Scientist: How does a binder grip a patch rich in alanine and glycine, with little to hold but small side chains and backbone? The target is a putative quinol monooxygenase from Sphingomonadaceae, and the binder is a 94-residue minibinder.

Target: MPVTVIAEFHAAPGKLDELTATLKAVLPDTRAYDGCLGLDSWLDPARDTIILTEQWVSHDHYDRYLAWRSETGVLAAAAGLLEGGAAGFVPRKCVAAGV

Starting binder: VNVSRLSPAEFRSLMRRIVWFARGAKRLSEALFEMRALRAILRAARRRGDRERIRLTRRVLRIFRRKARRLARRERRSGGSGSSSSEEALIAAD

In silico complex, binder last:
Amino acid sequence: MPVTVIAEFHAAPGKLDELTATLKAVLPDTRAYDGCLGLDSWLDPARDTIILTEQWVSHDHYDRYLAWRSETGVLAAAAGLLEGGAAGFVPRKCVAAGV
Amino acid sequence: VNVSRLSPAEFRSLMRRIVWFARGAKRLSEALFEMRALRAILRAARRRGDRERIRLTRRVLRIFRRKARRLARRERRSGGSGSSSSEEALIAAD
Repeated sequence: MPVTVIAEFHAAPGKLDELTATLKAVLPDTRAYDGCLGLDSWLDPARDTIILTEQWVSHDHYDRYLAWRSETGVLAAAAGLLEGGAAGFVPRKCVAAGV
Repeated sequence: VNVSRLSPAEFRSLMRRIVWFARGAKRLSEALFEMRALRAILRAARRRGDRERIRLTRRVLRIFRRKARRLARRERRSGGSGSSSSEEALIAAD
């Protein structure tokens, strides 16, 4: 059964444009990654936060994807664009609420 | 993210994510940046007297410290410059 991940990227002060550009550059590879069924991106302008609504075959597929991003160094490189560094990346693994 | 408002389980999850960031750091500056953020978390945990958060944050700092030393050695080998005593102070700070 497919699962949803809601991922938040909280931009550091003055970094929203650069964060947006970075996500635009890397998300095609996300969409192509094994187990990604698709994603949409959203801006919360009041909080300078990019929100991704992602669908995956399983949470395990998402974990493999995230491990890959970690190993390539993309997450470490992006941390300077995030409020609080790594703390500014907040993935939330969800299951259907049935409502 | 307001780290002080996280539950114990959410805090443990954050520490695991931060370790994933450490594994991928390719530049000393990236490791030092995360160490600065971790030190802020540690100071907050110490002010609260939160022994578990202190212990967990120090564990993650040790991982980053080891990574930072490895990156510092690699960058000195490649670039042949830099103040090693200033870098060691930033790496060693608790």

Colleague: The binder meets that patch mainly with two helices. All structures and binding effects here are model predictions, not experimental findings. Each round changes the template, meaning the best design so far.

Scientist: I'm thinking about W20E in the binder's first helix. W20 lies against target L66, A67 and S70, and its backbone hydrogen-bonds to S70. Worth it?

Colleague: Probably not; binding is predicted to fall sharply. No reliable pose emerges, perhaps because a charge replaces a ring that covers nonpolar surface.

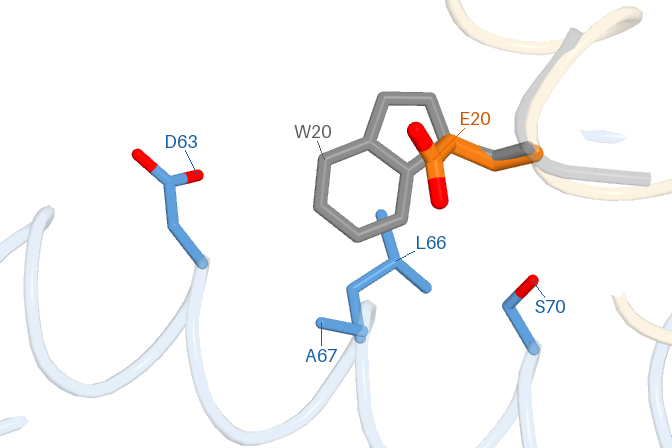
W20E overlaid on the template pose near target L66, A67 and S70, with the old side chain gray, the new one orange and target residues blue. Dashes in these pictures mark polar contacts in a single prediction; a bond that most other predictions lack is treated as absent in the text.

Scientist: Binder E30, in the second helix, touches target A76. Does E30T weaken or strengthen the association?

Colleague: Weakens it, in the prediction, and the binder's placement becomes uncertain. That modest contact doesn't explain why.

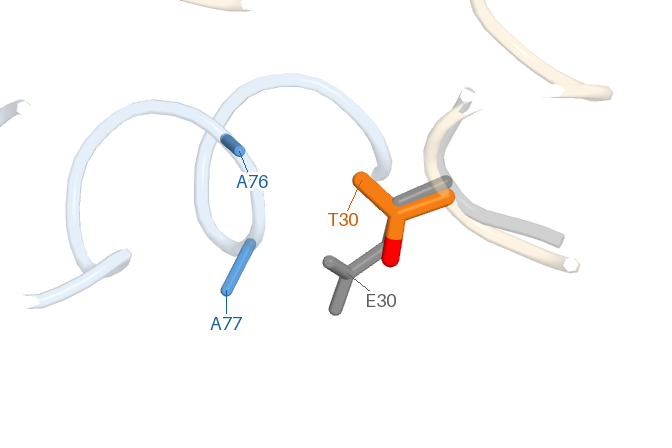
E30T near target A76 and A77.

Scientist: Would I regret ordering F33Y? This second-helix ring rests on target A79, G80 and G85.

Colleague: No, predicted binding improves greatly, and Y33 enters the template. It keeps those contacts and hydrogen-bonds to the backbone of target L82. Binder A37 gains target G84, while binder F21 loses target F89. The added hydroxyl probably anchors the ring on this glycine-rich surface.

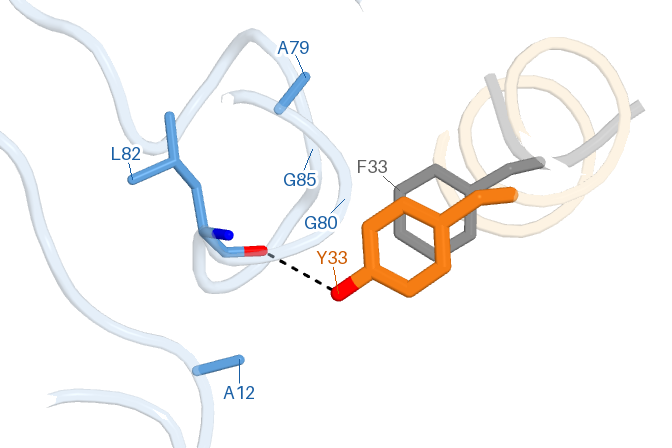
F33Y near target A79, G80, L82 and G85.

Scientist: Is Y33R worth trying, exchanging that ring and its bond to target L82 for a different hydrogen-bond donor?

Colleague: Probably not; a large loss is predicted. R33 touches only target G80, and binder A37 loses its contact, though F21 regains target F89. A flexible, charged chain apparently cannot replace the ring.

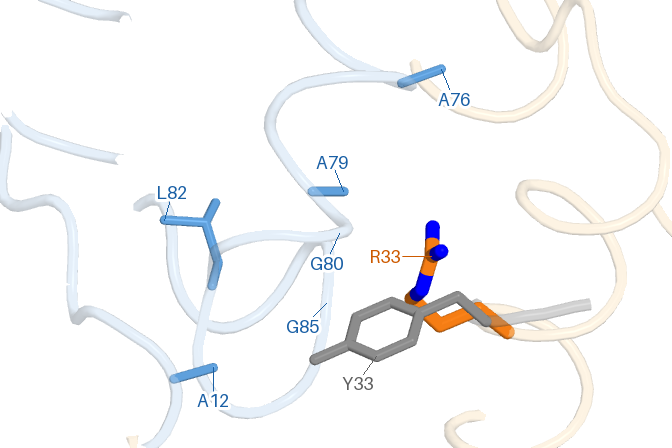
Y33R near target A79, G80, L82 and G85.

Scientist: Binder I18, in the first helix, sits against target A86. Does I18T loosen or tighten binding?

Colleague: It is predicted to tighten it, so T18 is carried forward. It still touches target A86, which binder L14 now reaches too. The smaller side chain may let the helix settle closer.

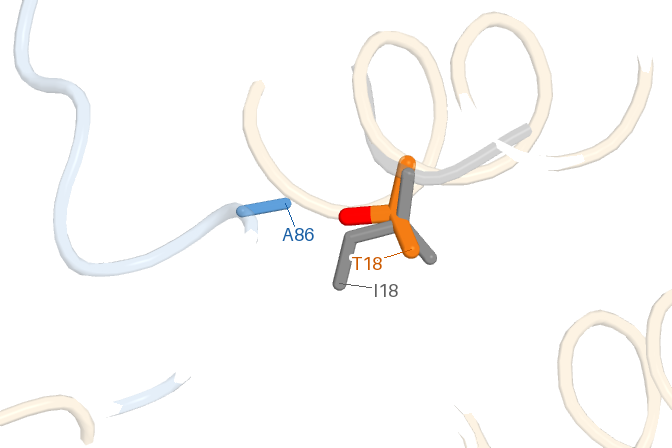
I18T beside target A86.

Scientist: Is Y33A something I'd regret? It removes the binder's ring from target A79, G80 and G85, and its hydroxyl from L82.

Colleague: Probably; computed binding gets much worse. A33 makes no lasting contact, and binder A37 leaves target G84, although F21 recovers target F89. A methyl seems too short to span the gap.

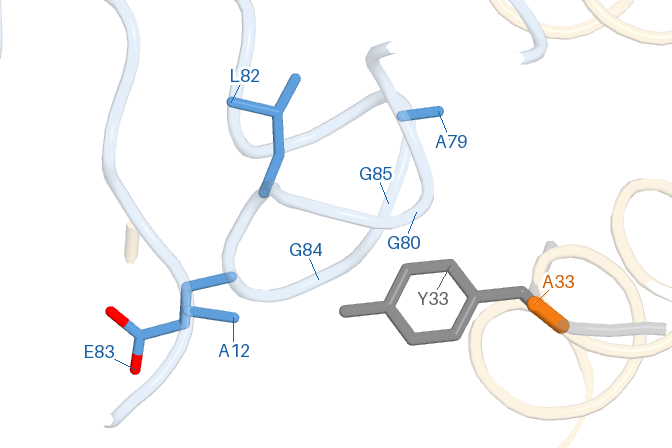
Y33A near target A79, G80, L82 and G85.

Scientist: Are V1M and L14I worth making together? The binder's terminal V1 touches target H10 and A87, and first-helix L14 touches A86 and A87.

Colleague: Probably not; binding is expected to drop. Each new residue keeps only target A87. Both remain hydrophobic, so shape may be the issue, but neither can be singled out.

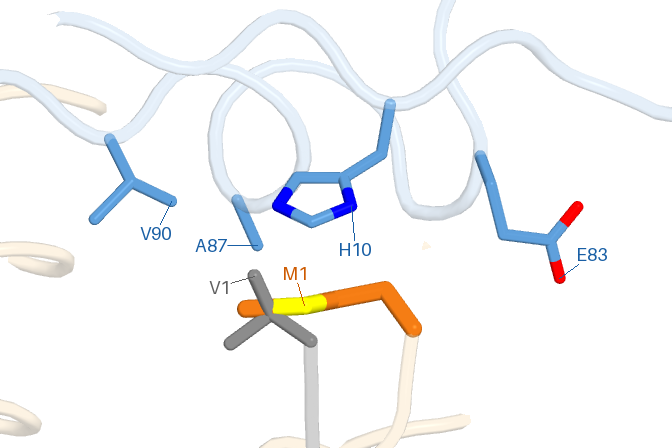
V1M near target H10, A87 and V90.

Scientist: Does W20L with A25M weaken or strengthen the association? Binder W20 now touches target A67 and S70, while A25, in the loop between the helices, just grazes A76.

Colleague: Strengthens it, by prediction, and both join the template. L20 meets target L66 and bonds through its backbone to S70, while M25 rests on A76. Binder G24 and K26 gain hydrogen bonds to the target backbone at S70 and T72, respectively. F21 regains target F89, and L14 loses target A86. The pair may seat the loop better, though the credit can't be divided.

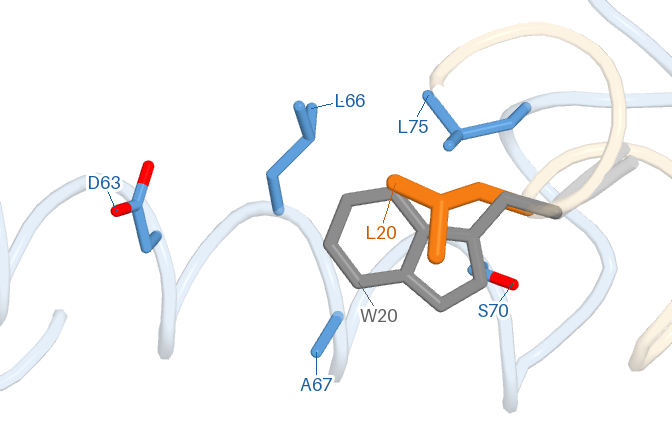
W20L near target L66, A67 and S70.

Scientist: Would I regret F21E with E30Q? The binder's first-helix F21 nestles among target L75, A79, A86 and F89, and E30 touches A76.

Colleague: Probably; modelled binding is far worse, with no dependable pose. Burying a carboxylate among nonpolar residues is a plausible cause, but E30Q may contribute.

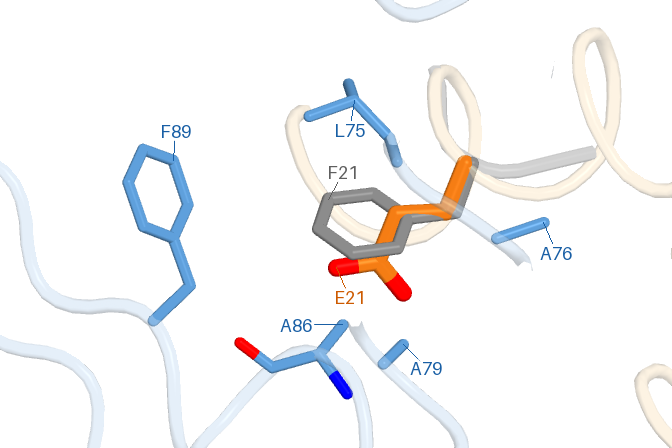
F21E overlaid on the template pose near target L75, A79, A86 and F89.

Scientist: What about going back with Y33F? Binder Y33 still covers target A79, G80 and G85 and bonds to L82. Worth it?

Colleague: Probably not; predicted binding falls steeply. The pose shifts, putting F33 against target L75, and binder L20, K26 and A37 lose their respective links to target S70, T72 and G84. Only the hydroxyl is removed, which suggests it helps hold the whole binder in register.

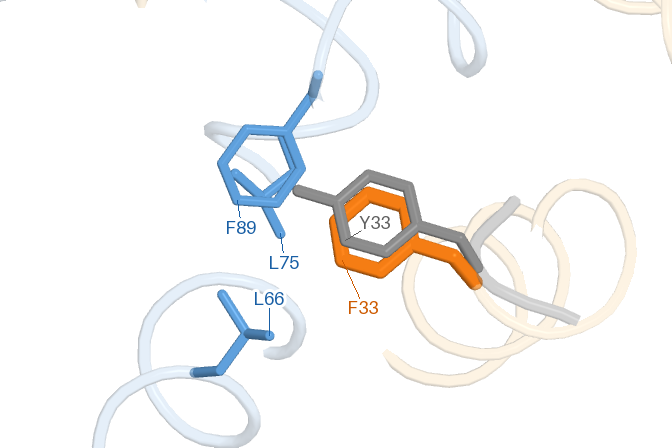
Y33F near target L66, L75 and F89, with the template overlaid on the variant's pose.

Scientist: Binder R17, in the first helix, lies along target F89 and P91, and E30 meets A76. Which way does R17Q plus E30R move binding?

Colleague: Toward much weaker binding, the prediction says, with no trustworthy placement. Shortening residue 17 or reversing the charge at 30 could be responsible.

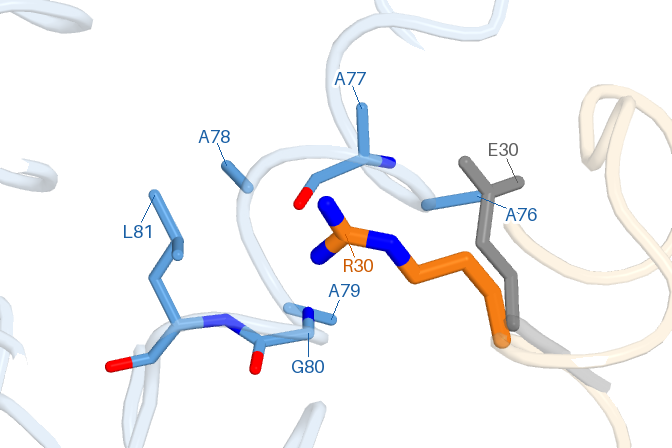
E30R overlaid on the template pose near target A76, A77 and G80.

Scientist: Is E34L an order I'd regret? This second-helix glutamate touches target G85 and A86 and hydrogen-bonds to the A86 backbone.

Colleague: Probably; expected binding gets far worse. L34 touches target A79, G85 and A86, but the hydrogen bond is gone, and binder A37 loses G84. Extra nonpolar contact apparently doesn't compensate.

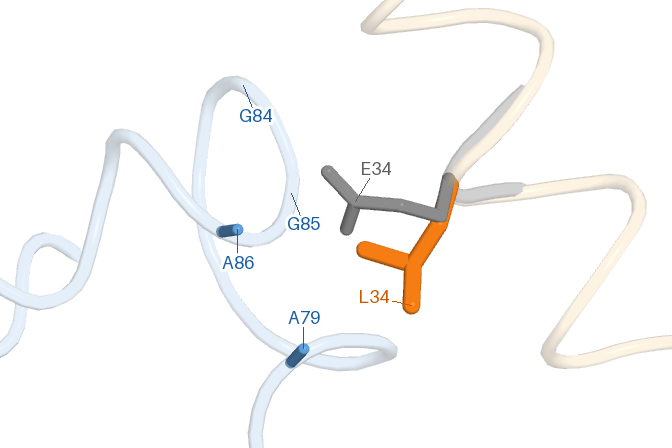
E34L near target A79, G85 and A86.

Scientist: Is E34G worthwhile, taking that binder side chain away from target G85 and A86 altogether?

Colleague: Probably not; a large drop is predicted, and no pose is convincing. Like leucine, glycine lacks the side-chain hydrogen-bond acceptor, and it may also loosen the helix.

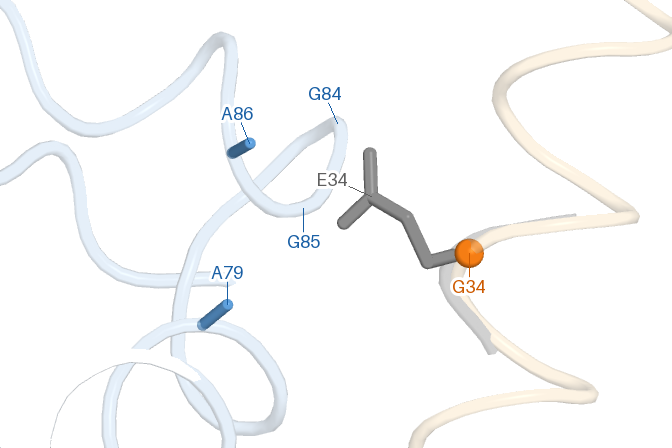
E34G overlaid on the template pose near target G85 and A86.

Scientist: Does F21K with E30Y weaken or strengthen things? Binder F21 occupies the patch of target L75, A79, A86 and F89, with E30 on A76.

Colleague: Weakens them greatly in the model, leaving the pose unresolved. That patch probably dislikes either charge, although both charged replacements of F21 come with a change at 30.

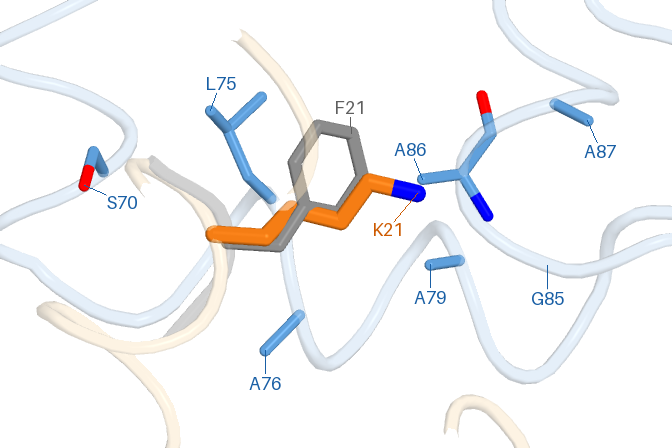
F21K overlaid on the template pose near target L75, A79 and A86.

Scientist: Would I regret S13D? This first-helix serine has no stable contact with the target.

Colleague: Not really; predicted binding is about the same, and the template keeps S13. Aspartate makes no stable contact either, which probably explains the tolerance.

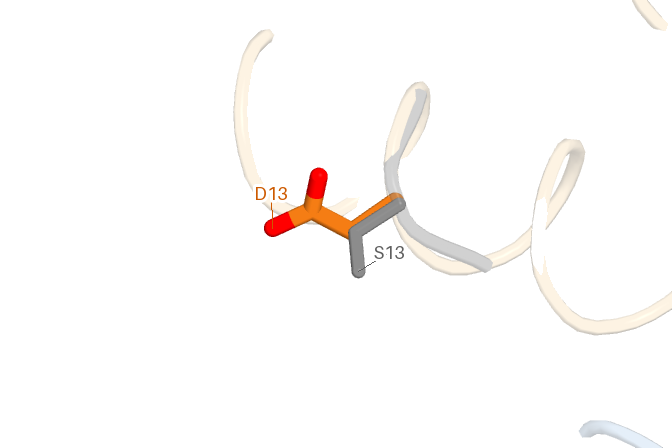
S13D, with no target residue close enough to draw.

Scientist: I'm considering R17F, where the binder's arginine rests on target F89 and P91. Worth it?

Colleague: Not for binding; little change is expected, so R17 stays. F17 keeps both contacts, and binder E30 gains target A77. However, binder V1, L20 and K26 lose their respective links to target H10, L66 and T72. Gains and losses may cancel.

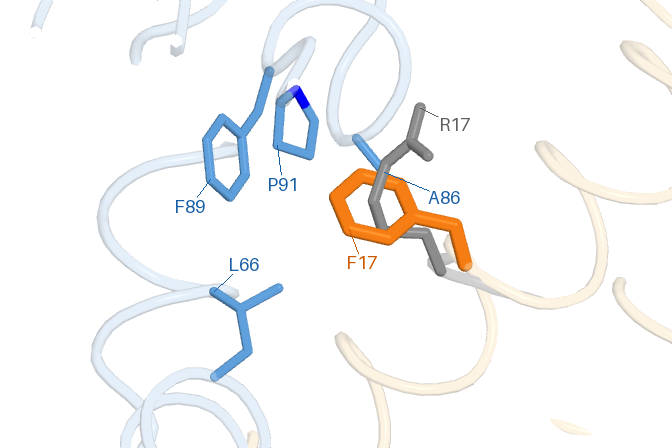
R17F near target F89 and P91.

Scientist: Binder R23, ending the first helix, forms a salt bridge with target E71. Does R23A weaken or strengthen the association?

Colleague: Neither appreciably, by prediction, and the template stands. A23 only brushes target S70. The lost bridge may be worth little because water competes for both charges.

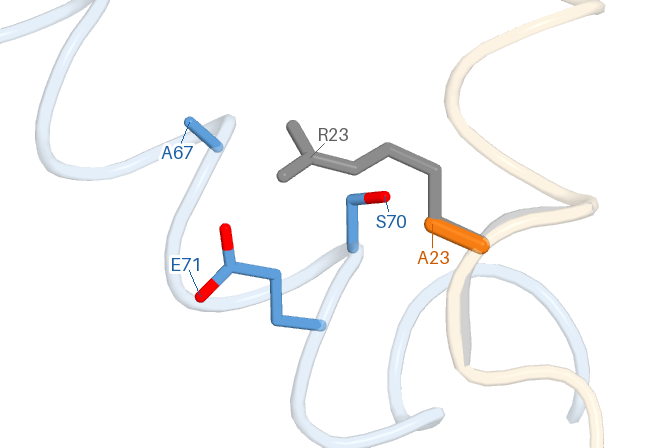
R23A near target A67, S70 and E71.

Scientist: Would I regret R17I, replacing the binder's arginine against target F89 and P91 with a branched hydrocarbon?

Colleague: Not really; computed binding is essentially unchanged, and R17 remains. I17 holds both contacts, and binder L20 adds packing against target S70. Arginine, phenylalanine and isoleucine probably all supply enough nonpolar surface here.

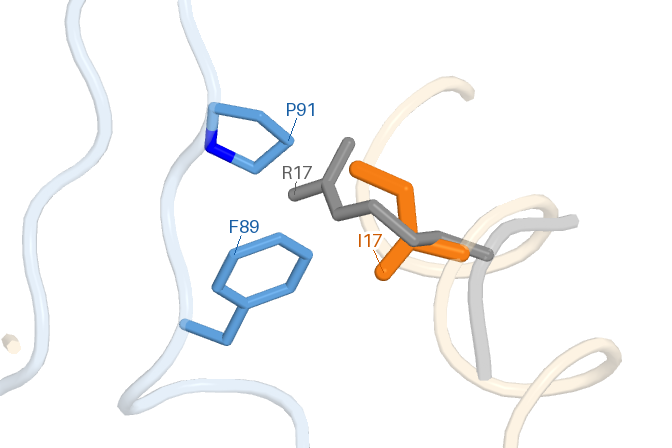
R17I near target F89 and P91.

Scientist: Which design comes out best, and what does this target want?

Colleague: The one carrying I18T, W20L, A25M and F33Y. It is predicted to bind far better than the start, with a confidently modelled interface.

Final binder: VNVSRLSPAEFRSLMRRTVLFARGMKRLSEALYEMRALRAILRAARRRGDRERIRLTRRVLRIFRRKARRLARRERRSGGSGSSSSEEALIAAD

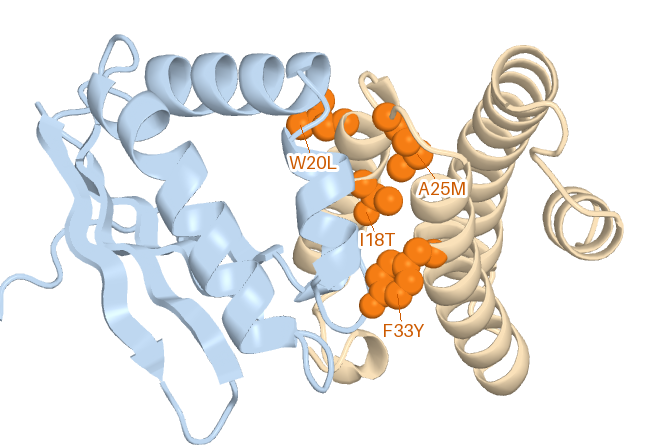
The final complex, with the target pale blue, the binder pale orange and side chains that differ from the start as orange spheres.

Colleague: The predictions favor hydrogen bonds to the target's backbone, surrounded by close nonpolar packing. On the binder, that means tyrosine at 33, reaching target L82, and glutamate at 34, reaching A86. They also favor threonine over isoleucine at 18, and leucine at 20 together with methionine at 25. Keeping E30 looks prudent, as does keeping F21 on the hydrophobic patch, though the evidence for F21 comes from paired changes.

Binder positions 13 and 23 show some freedom, and 17 accepts large nonpolar side chains. The predictions argue against losing the hydroxyl at 33 or the carboxylate at 34, combining V1M with L14I, and placing glutamate at 20 or, probably, any charge at 21.